Side-chain edits in a minibinder against a DUF3168 protein

A protein surface rich in charged and polar side chains is already well served by water, and a binder must compensate for the water it displaces. The site on this target, a DUF3168 domain-containing protein from Pseudomonadota, poses that problem: its strands and loops mix acidic and polar groups with scattered nonpolar ones.

Target sequence: MRAESILYALLGASPGLAALVGTRIYLDTRPEEDALPAVVYELIHEKQDDARIGEPETVTARLQVNCLAAMAEDAVAVREAVRLACHNRSGTIAGYTVIACLEESAGPDSYDHLVNIYAKPMDFILHYLRETS

Starting minibinder, 69 residues: MEFVKETEDPAGYRVFHFRLGEEEKLRVFLSPKGRLRVRYFKDGYRLMNKLRKSPEDLEKALRDVEALR

This is the structural model for those sequences.
């Protein structure tokens, strides 16, 4: 769980996101009936990049952060806070050397009628060194 | 469709992992309250993340996945 740890550290370091979701930042699933707003993040895909001789191995990963709220405008606010927390970040994060974390198009917004939750996703492409620093 | 493994996450969901093909994955989540969530991934994208009332909806969910393949 390298990419997941990096993204969690970015999300957890954001005062703007904390103001909206507190500590409700969950890997893969949100506990049922837990408080809203919240974010759920998930690793979609990762691939170790081929390394040239003498160069460190890098990984390219795609993650999604799904921004959940009872009201649509709250989900929009959470997604903007997520964007500000993660987009265009680099440096030493969660013990890894992160080259880039860039927002990408996600699938469509949705509303889960069974539980009355708005879900507004944002994807990130994360490029980082495989070895810890 | 190949069953890969069953896992359990910290929220208590049972997660059934399937491989559908090259760069095609399905994850089926069974919640502690008996709800079904289906996530379908193709070529590095999540194309479906749908919550359904009960495990009996699995066949409907799989038909929806087939329509996306």
């Amino acid at each position: 769980m390298r990419a997941e740890s990096i993204l969690y550290a970015l999300l957890g370091a954001s005062p703007g996101l904390a103001a909206l979701v507190g500590t409700r930042i969950y890997l893969d699933t949100r506990p049922e009936e837990d408080a809203l707003p919240a974010v759920v993040y998930e690793l979609i895909h990762e691939k170790q990049d081929d390394a040239r001789i003498g160069e460190p191995e890098t990984v390219t990963a795609r993650l999604q952060v799904n921004c959940l709220a009872a009201m649509a405008e709250d989900a929009v606010a959470v997604r903007e806070a997520v964007r500000l927390a993660c987009h265009n970040r680099s440096g030493t994060i969660a013990g890894y050397t992160v080259i880039a974390c860039l927002e990408e198009s996600a699938g469509p917004d949705s509303y889960d009628h069974l539980v009355n939750i708005y879900a507004k996703p944002m994807d990130f492409i994360l490029h980082y060194l495989r070895e810890t620093s | 469709m190949e069953f890969v493994k069953e896992t359990e996450d910290p929220a208590g969901y049972r997660v059934f992992h399937f491989r559908l093909g090259e760069e095609e994955k399905l994850r089926v989540f069974l919640s502690p309250k008996g709800r079904l969530r289906v996530r379908y991934f193709k070529d590095g994208y999540r194309l479906m993340n749908k919550l359904r009332k009960s495990p009996e909806d699995l066949e409907k969910a799989l038909r929806d996945v087939e329509a996306l393949r």

All structures here are computed rather than measured, so read every effect on binding as a prediction. Each variant is built from and compared with the parent sequence, meaning the best design up to that point.

1. Carrying tyrosine 13 to histidine, the binder is predicted to bind better than the starting design. On the binder's second strand, Tyr13 rests against target Thr29 and hydrogen bonds to the backbone of target Arg30. His13 keeps the packing but bonds to Thr29 instead, so a smaller polar ring may suit this loop better. Nearby, binder Pro10 now meets target Leu27, and binder Asp9 settles against the like-charged target Asp28, while binder Lys33 loses its packing with target Glu33. His13 is carried forward.

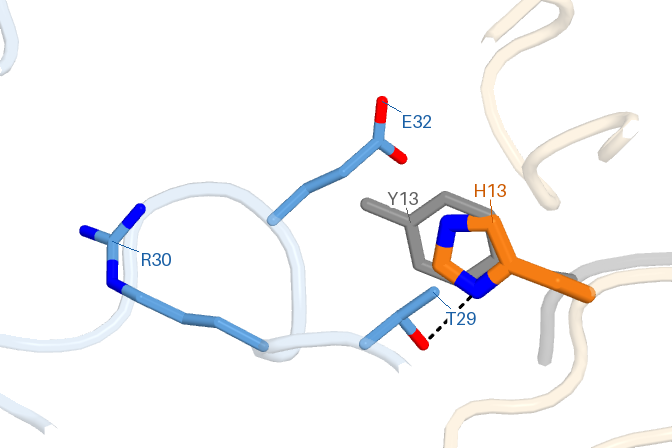
Tyrosine 13 to histidine, with the old side chain in gray, the new one in orange, and target Thr29, Arg30 and Glu32 in blue. Throughout, dashed lines are the polar contacts of just the one model drawn; the text follows the consensus of the predictions, so the two can differ.

2. The phenylalanine 29 to glycine variant's predicted grip on the target is far looser than before. Binder Phe29, on the third strand, lies against target Thr29, and without it no reliable bound arrangement emerges. Glycine removes the packing surface and makes the backbone more flexible, either of which could explain the loss. Phe29 stays.

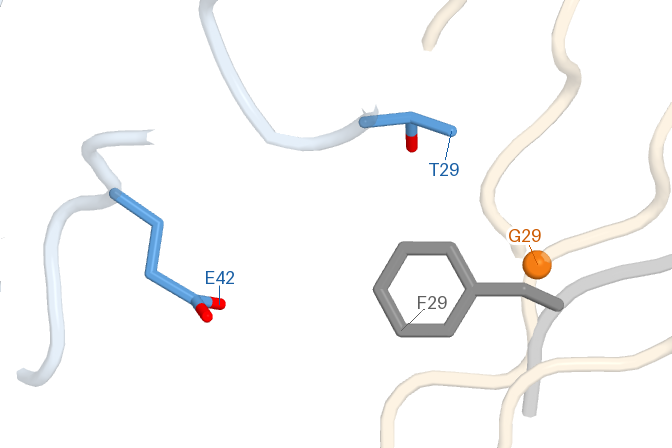
Phenylalanine 29 to glycine, with target Thr29 and Glu42.

3. Histidine 13 to tyrosine, together with lysine 25 to arginine, is likely a large setback. In the parent sequence, His13 bonds to target Thr29, and third-strand Lys25 bonds to the backbone of target Ile44. The variant cannot be placed on the target with confidence. Restoring tyrosine undoes the earlier gain, and arginine's bulkier tip may add a cost of its own. Neither edit is kept.

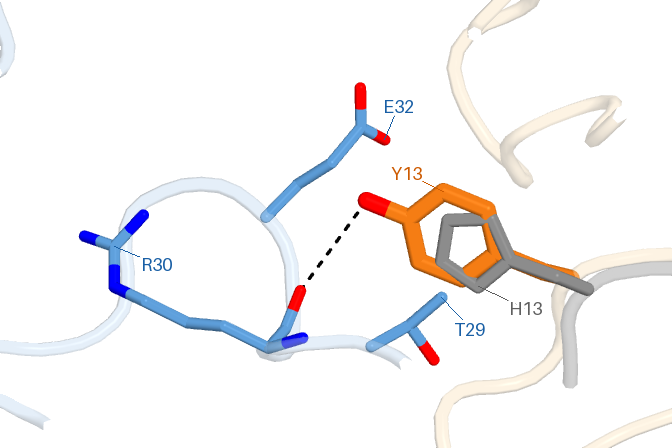
Histidine 13 to tyrosine, with target Thr29, Arg30 and Glu32.

4. For arginine 27 to proline, the prediction is a steep regression from the parent sequence. From the third strand, binder Arg27 forms a salt bridge with target Glu42 and hydrogen bonds to the backbone of target Leu43 and Ile44. Proline can do neither and tends to disrupt strands, which may be why the complex becomes uncertain. Arg27 stays.

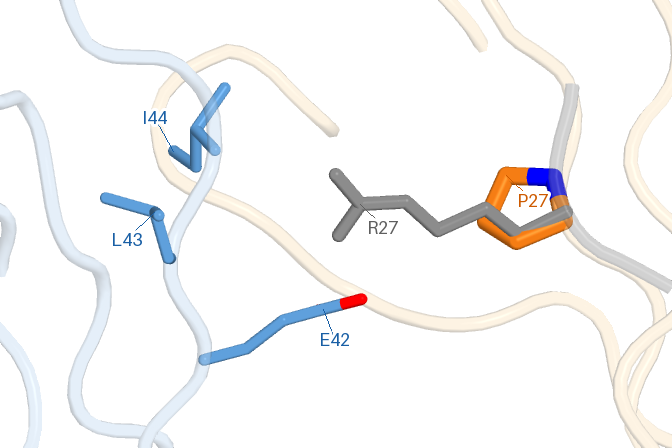
Arginine 27 to proline, laid onto the parent sequence's pose, with target Glu42, Leu43 and Ile44.

5. Lysine 25 to leucine, with arginine 52 to tyrosine: predicted binding improves over the parent sequence. Binder Leu25 gives up lysine's hydrogen bond and only grazes target Ile44. On the fifth strand, binder position 52 just brushes target Leu114 before and after. These contacts do not explain the gain, and neither edit can be credited alone. Both are carried forward.

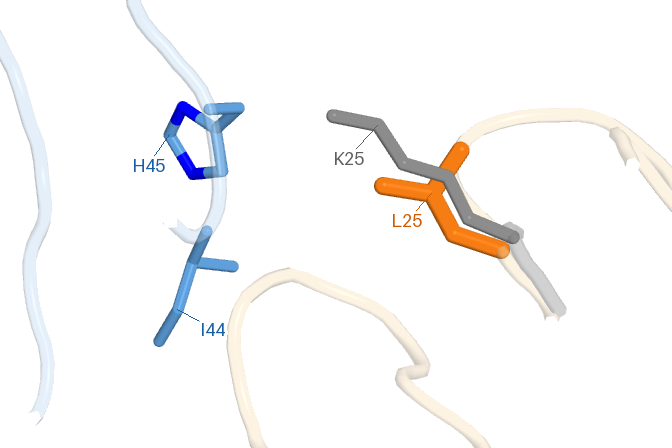
Lysine 25 to leucine, with target Ile44 and His45.

6. Carrying serine 31 to histidine, the binder is predicted to bind far worse than the parent sequence. Binder Ser31, on the third strand, sits against target Glu32 and hydrogen bonds to it. With histidine there is no convincing model of the complex, perhaps because a ring cannot fit where the short hydroxyl side chain does. Ser31 stays.

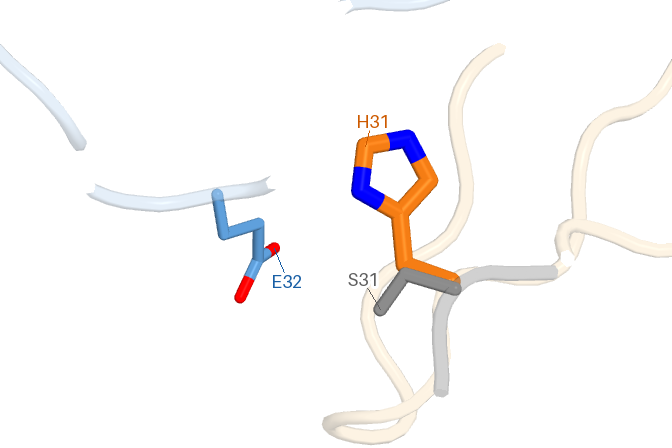
Serine 31 to histidine, with target Glu32.

7. The arginine 39 to asparagine variant's modeled grip is much looser than before. Binder Arg39, on the fourth strand, lies along target Glu42, pairs with its charge, and hydrogen bonds to the backbone of target Asp28, linking a target strand and loop. Asparagine is neutral and probably too short to span that gap, and the binder's placement becomes unreliable. The edit is dropped.

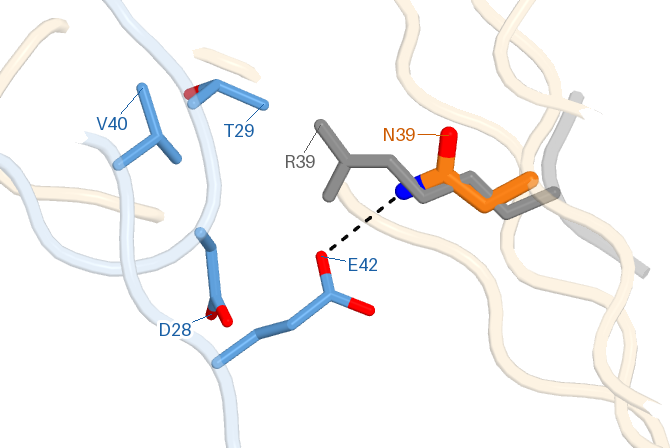
Arginine 39 to asparagine, with target Asp28, Thr29, Val40 and Glu42.

8. Arginine 39 to threonine is likely a major setback. Again, no dependable bound structure emerges. Threonine generally sits well in strands, so the result suggests that suiting the backbone cannot replace arginine's reach and charge toward target Asp28 and Glu42. The parent sequence is unchanged.

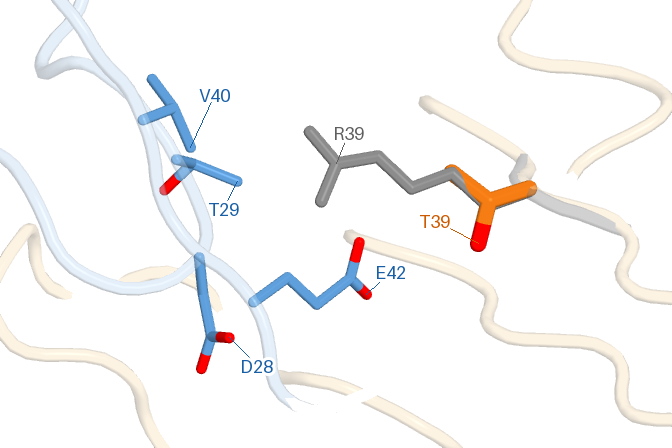
Arginine 39 to threonine, laid onto the parent sequence's pose, with target Asp28, Thr29, Val40 and Glu42.

9. For arginine 37 to leucine, the computed result is a large regression. Binder Arg37, on the fourth strand, makes a salt bridge with target Asp112, whereas leucine only skims target Thr29. Binder Arg35 picks up a salt bridge with target Glu32, but a charge pair elsewhere apparently does not make up for the one lost. Arg37 stays.

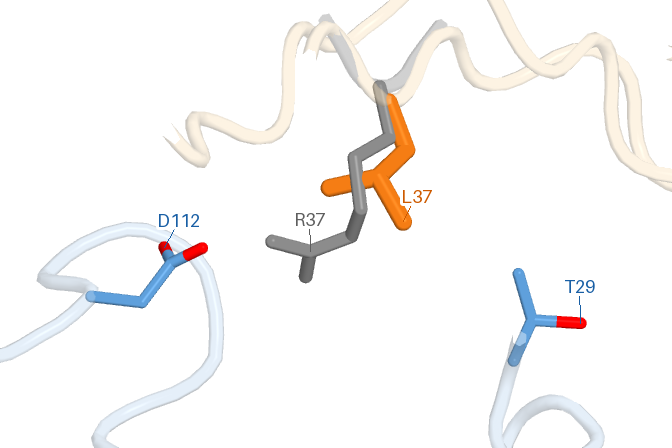
Arginine 37 to leucine, with target Thr29 and Asp112.

10. Proline 10 to valine, with arginine 27 to methionine: predicted binding deteriorates sharply. In the parent sequence, the loop residue Pro10 leans on target Leu27, while Arg27 engages target Glu42 and the adjoining backbone. The variant has no well-defined position on the target. Methionine keeps much of arginine's length without its charge or hydrogen bond donors, and valine may loosen the loop, but their effects cannot be separated. Both edits are dropped.

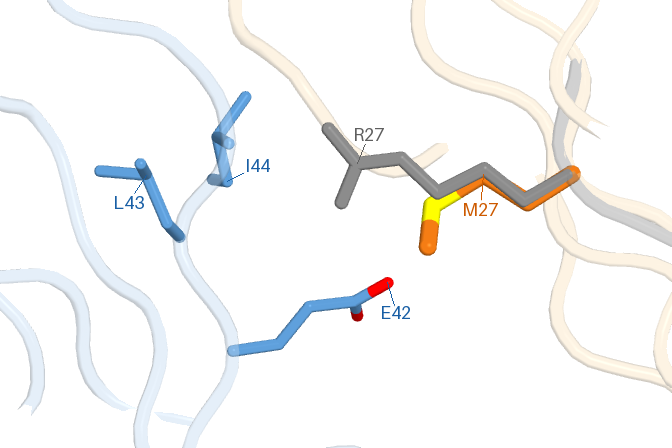
Arginine 27 to methionine, laid onto the parent sequence's pose, with target Glu42, Leu43 and Ile44.

11. Carrying asparagine 49 to tyrosine, the binder is expected to bind about as well as the parent sequence. Binder Asn49, on the fifth strand, has only glancing contact with target Asn66, Ser110 and Asp112. Tyrosine hydrogen bonds to Asn66 and presses against target Ser110, Asp112 and Ala119, and binder Leu25 and Arg46 gain contacts too. The richer interface brings no clear predicted benefit, possibly because covering polar groups costs as much as it returns. Asn49 stays.

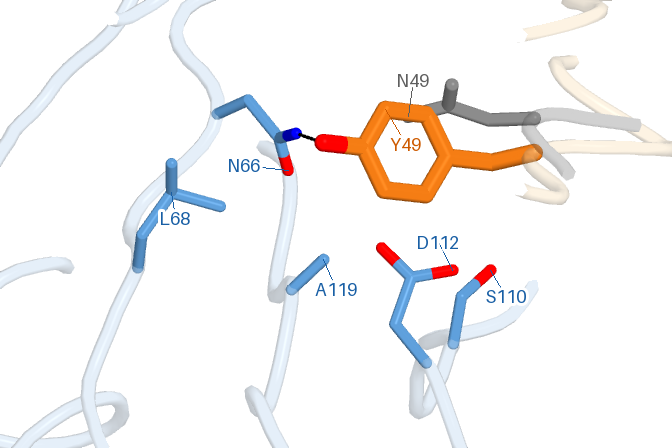
Asparagine 49 to tyrosine, with target Asn66, Leu68, Ser110, Asp112 and Ala119.

12. The aspartate 9 to threonine variant's predicted grip is far tighter than before. Binder Asp9, on the first strand, hydrogen bonds to target Thr29 but holds a negative charge close to target Asp28. Threonine preserves the bond and nestles against both residues, although binder Arg27 loses its packing with target Glu42. The gain plausibly comes from relieving repulsion while keeping a polar partner for Thr29. Thr9 is carried forward.

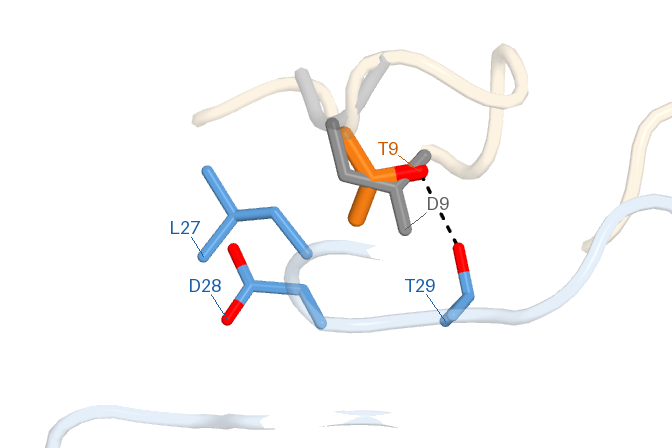
Aspartate 9 to threonine, with target Leu27, Asp28 and Thr29.

13. Arginine 46 to valine, together with asparagine 49 to leucine, is likely a severe setback. On the fifth strand, binder Arg46 lies against target Gln64 and hydrogen bonds to it and to the backbone of target Pro108, while binder Asn49 makes only light contact. Neither nonpolar side chain can form such bonds, and no trustworthy complex results. Losing Arg46 is a plausible cause, but no variant tests it alone. Neither edit is kept.

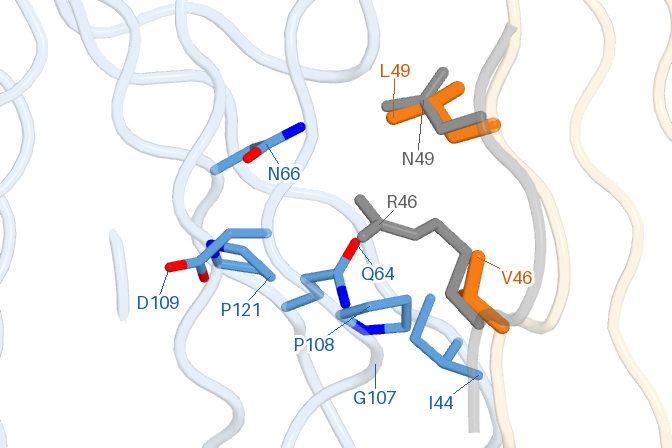
Arginine 46 to valine and asparagine 49 to leucine, with target residues including Gln64, Asn66 and Pro108.

14. For threonine 9 to lysine with arginine 35 to isoleucine, the prediction is a large regression. Binder Thr9 fits against target Asp28 and Thr29, while fourth-strand Arg35 scarcely reaches target Glu32 and Val115. Lysine might seem a natural partner for Asp28, yet the variant's binding mode is unresolved. The cost could lie in losing threonine's compact fit, in the isoleucine, or in both. Both edits are dropped.

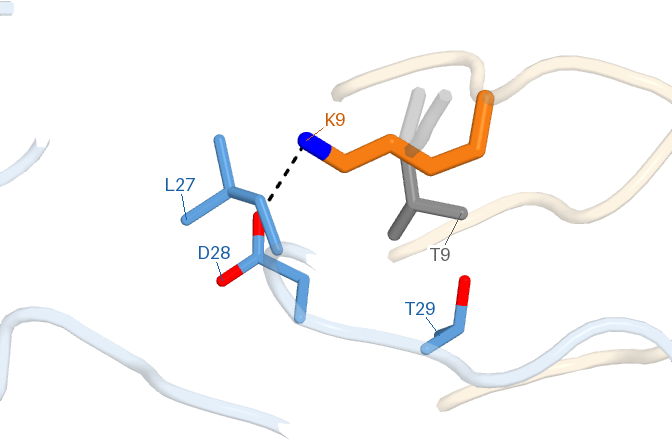
Threonine 9 to lysine, with target Leu27, Asp28 and Thr29.

15. Leucine 25 to tyrosine, with arginine 27 to glutamine: modeled binding deteriorates greatly. Binder Tyr25 finds no lasting target contact. Gln27 merely brushes target Glu42, losing arginine's salt bridge and backbone bonds. Binder Arg39 also loses its bond to target Asp28 and its packing with Glu42, hinting that the arginines support each other, though the tyrosine may share the blame. The parent sequence stands.

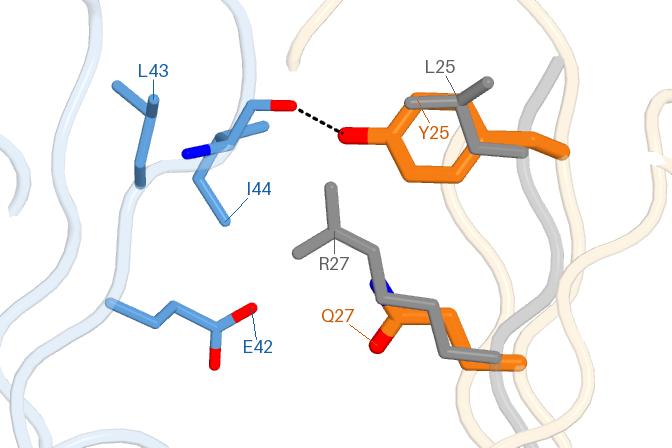
Arginine 27 to glutamine and leucine 25 to tyrosine, with target Glu42, Leu43 and Ile44.

16. Carrying glycine 44 to serine, the binder is predicted to bind much like the parent sequence. This binder loop residue hydrogen bonds to target Arg62 through its backbone. Serine keeps that bond and adds another to target His45, which may be worth little more than the bonds to water it replaces. Gly44 stays.

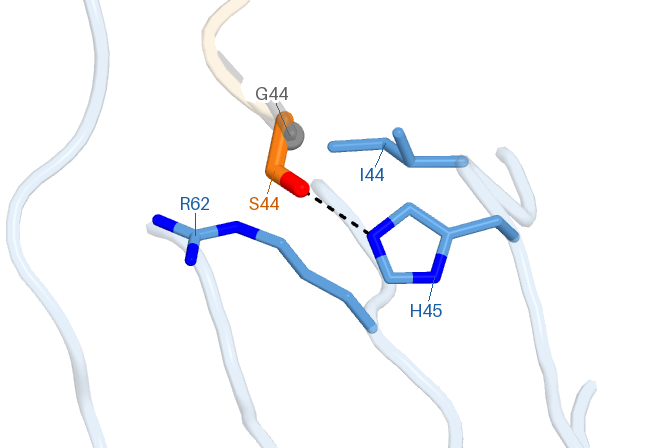
Glycine 44 to serine, with target Ile44, His45 and Arg62.

17. The arginine 39 to alanine variant's predicted grip is looser than before. Alanine makes no consistent target contact, so this position's links to target Asp28 and Glu42 disappear. The penalty is milder than with asparagine or threonine, but the parent sequence has since gained Thr9, so the comparison is indirect. Arg39 stays.

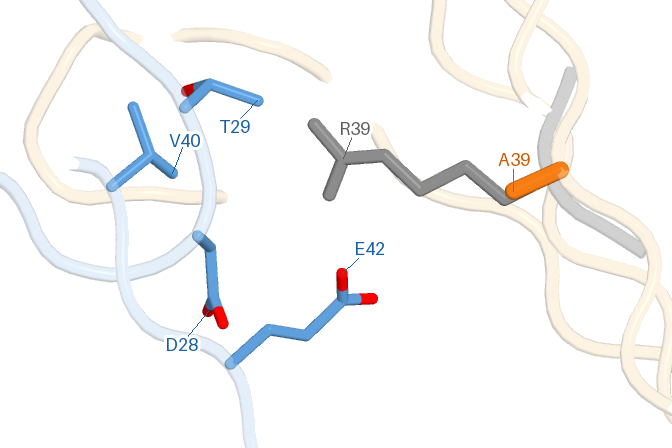
Arginine 39 to alanine, with target Asp28, Thr29, Val40 and Glu42.

The best design overall is variant 12, which differs from the start by Thr9, His13, Leu25 and Tyr52. It is predicted to bind far better than the starting design, and its interface is modeled with confidence.

Final sequence: MEFVKETETPAGHRVFHFRLGEEELLRVFLSPKGRLRVRYFKDGYRLMNKLYKSPEDLEKALRDVEALR

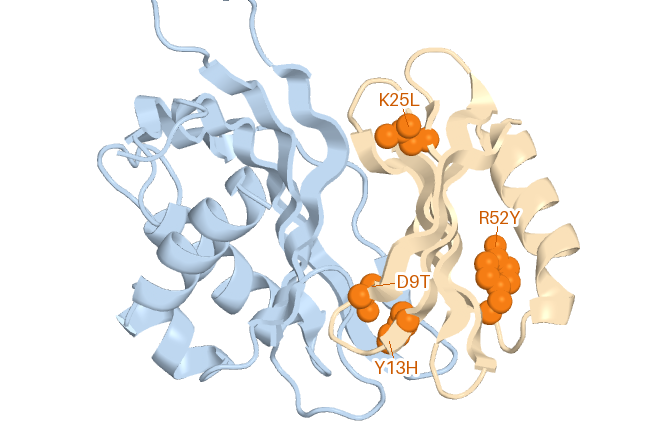
The final complex, with the target in pale blue, the binder in pale orange, and side chains that differ from the start as orange spheres.

The predictions favor long, positive side chains facing the acids on the target's strands: binder Arg27 and Arg39 at target Glu42, and binder Arg37 at target Asp112. Arg27 and Arg39 also hydrogen bond to the target's backbone. Binder Arg46 appears to play a similar bonding role at target Gln64 and Pro108, although its evidence comes from a paired edit.

Along the target loop from Asp28 to Glu32, the predictions favor compact hydrogen bonding side chains, namely binder Thr9, His13 and Ser31, with the ring of binder Phe29 against target Thr29. Binder Phe41 and Leu51 cover the nonpolar patches at target Ile44 and at Leu114 and Val115, though no variant tests them. Binder Leu25 and Tyr52 are favored as a pair, for reasons the contacts leave open.

The models argue against placing a negative charge beside target Asp28, replacing the anchoring arginines with neutral residues, stripping the ring from binder position 29, or adding bulk at position 31. Extra contacts at binder positions 44 and 49 are tolerated but bring no clear predicted gain.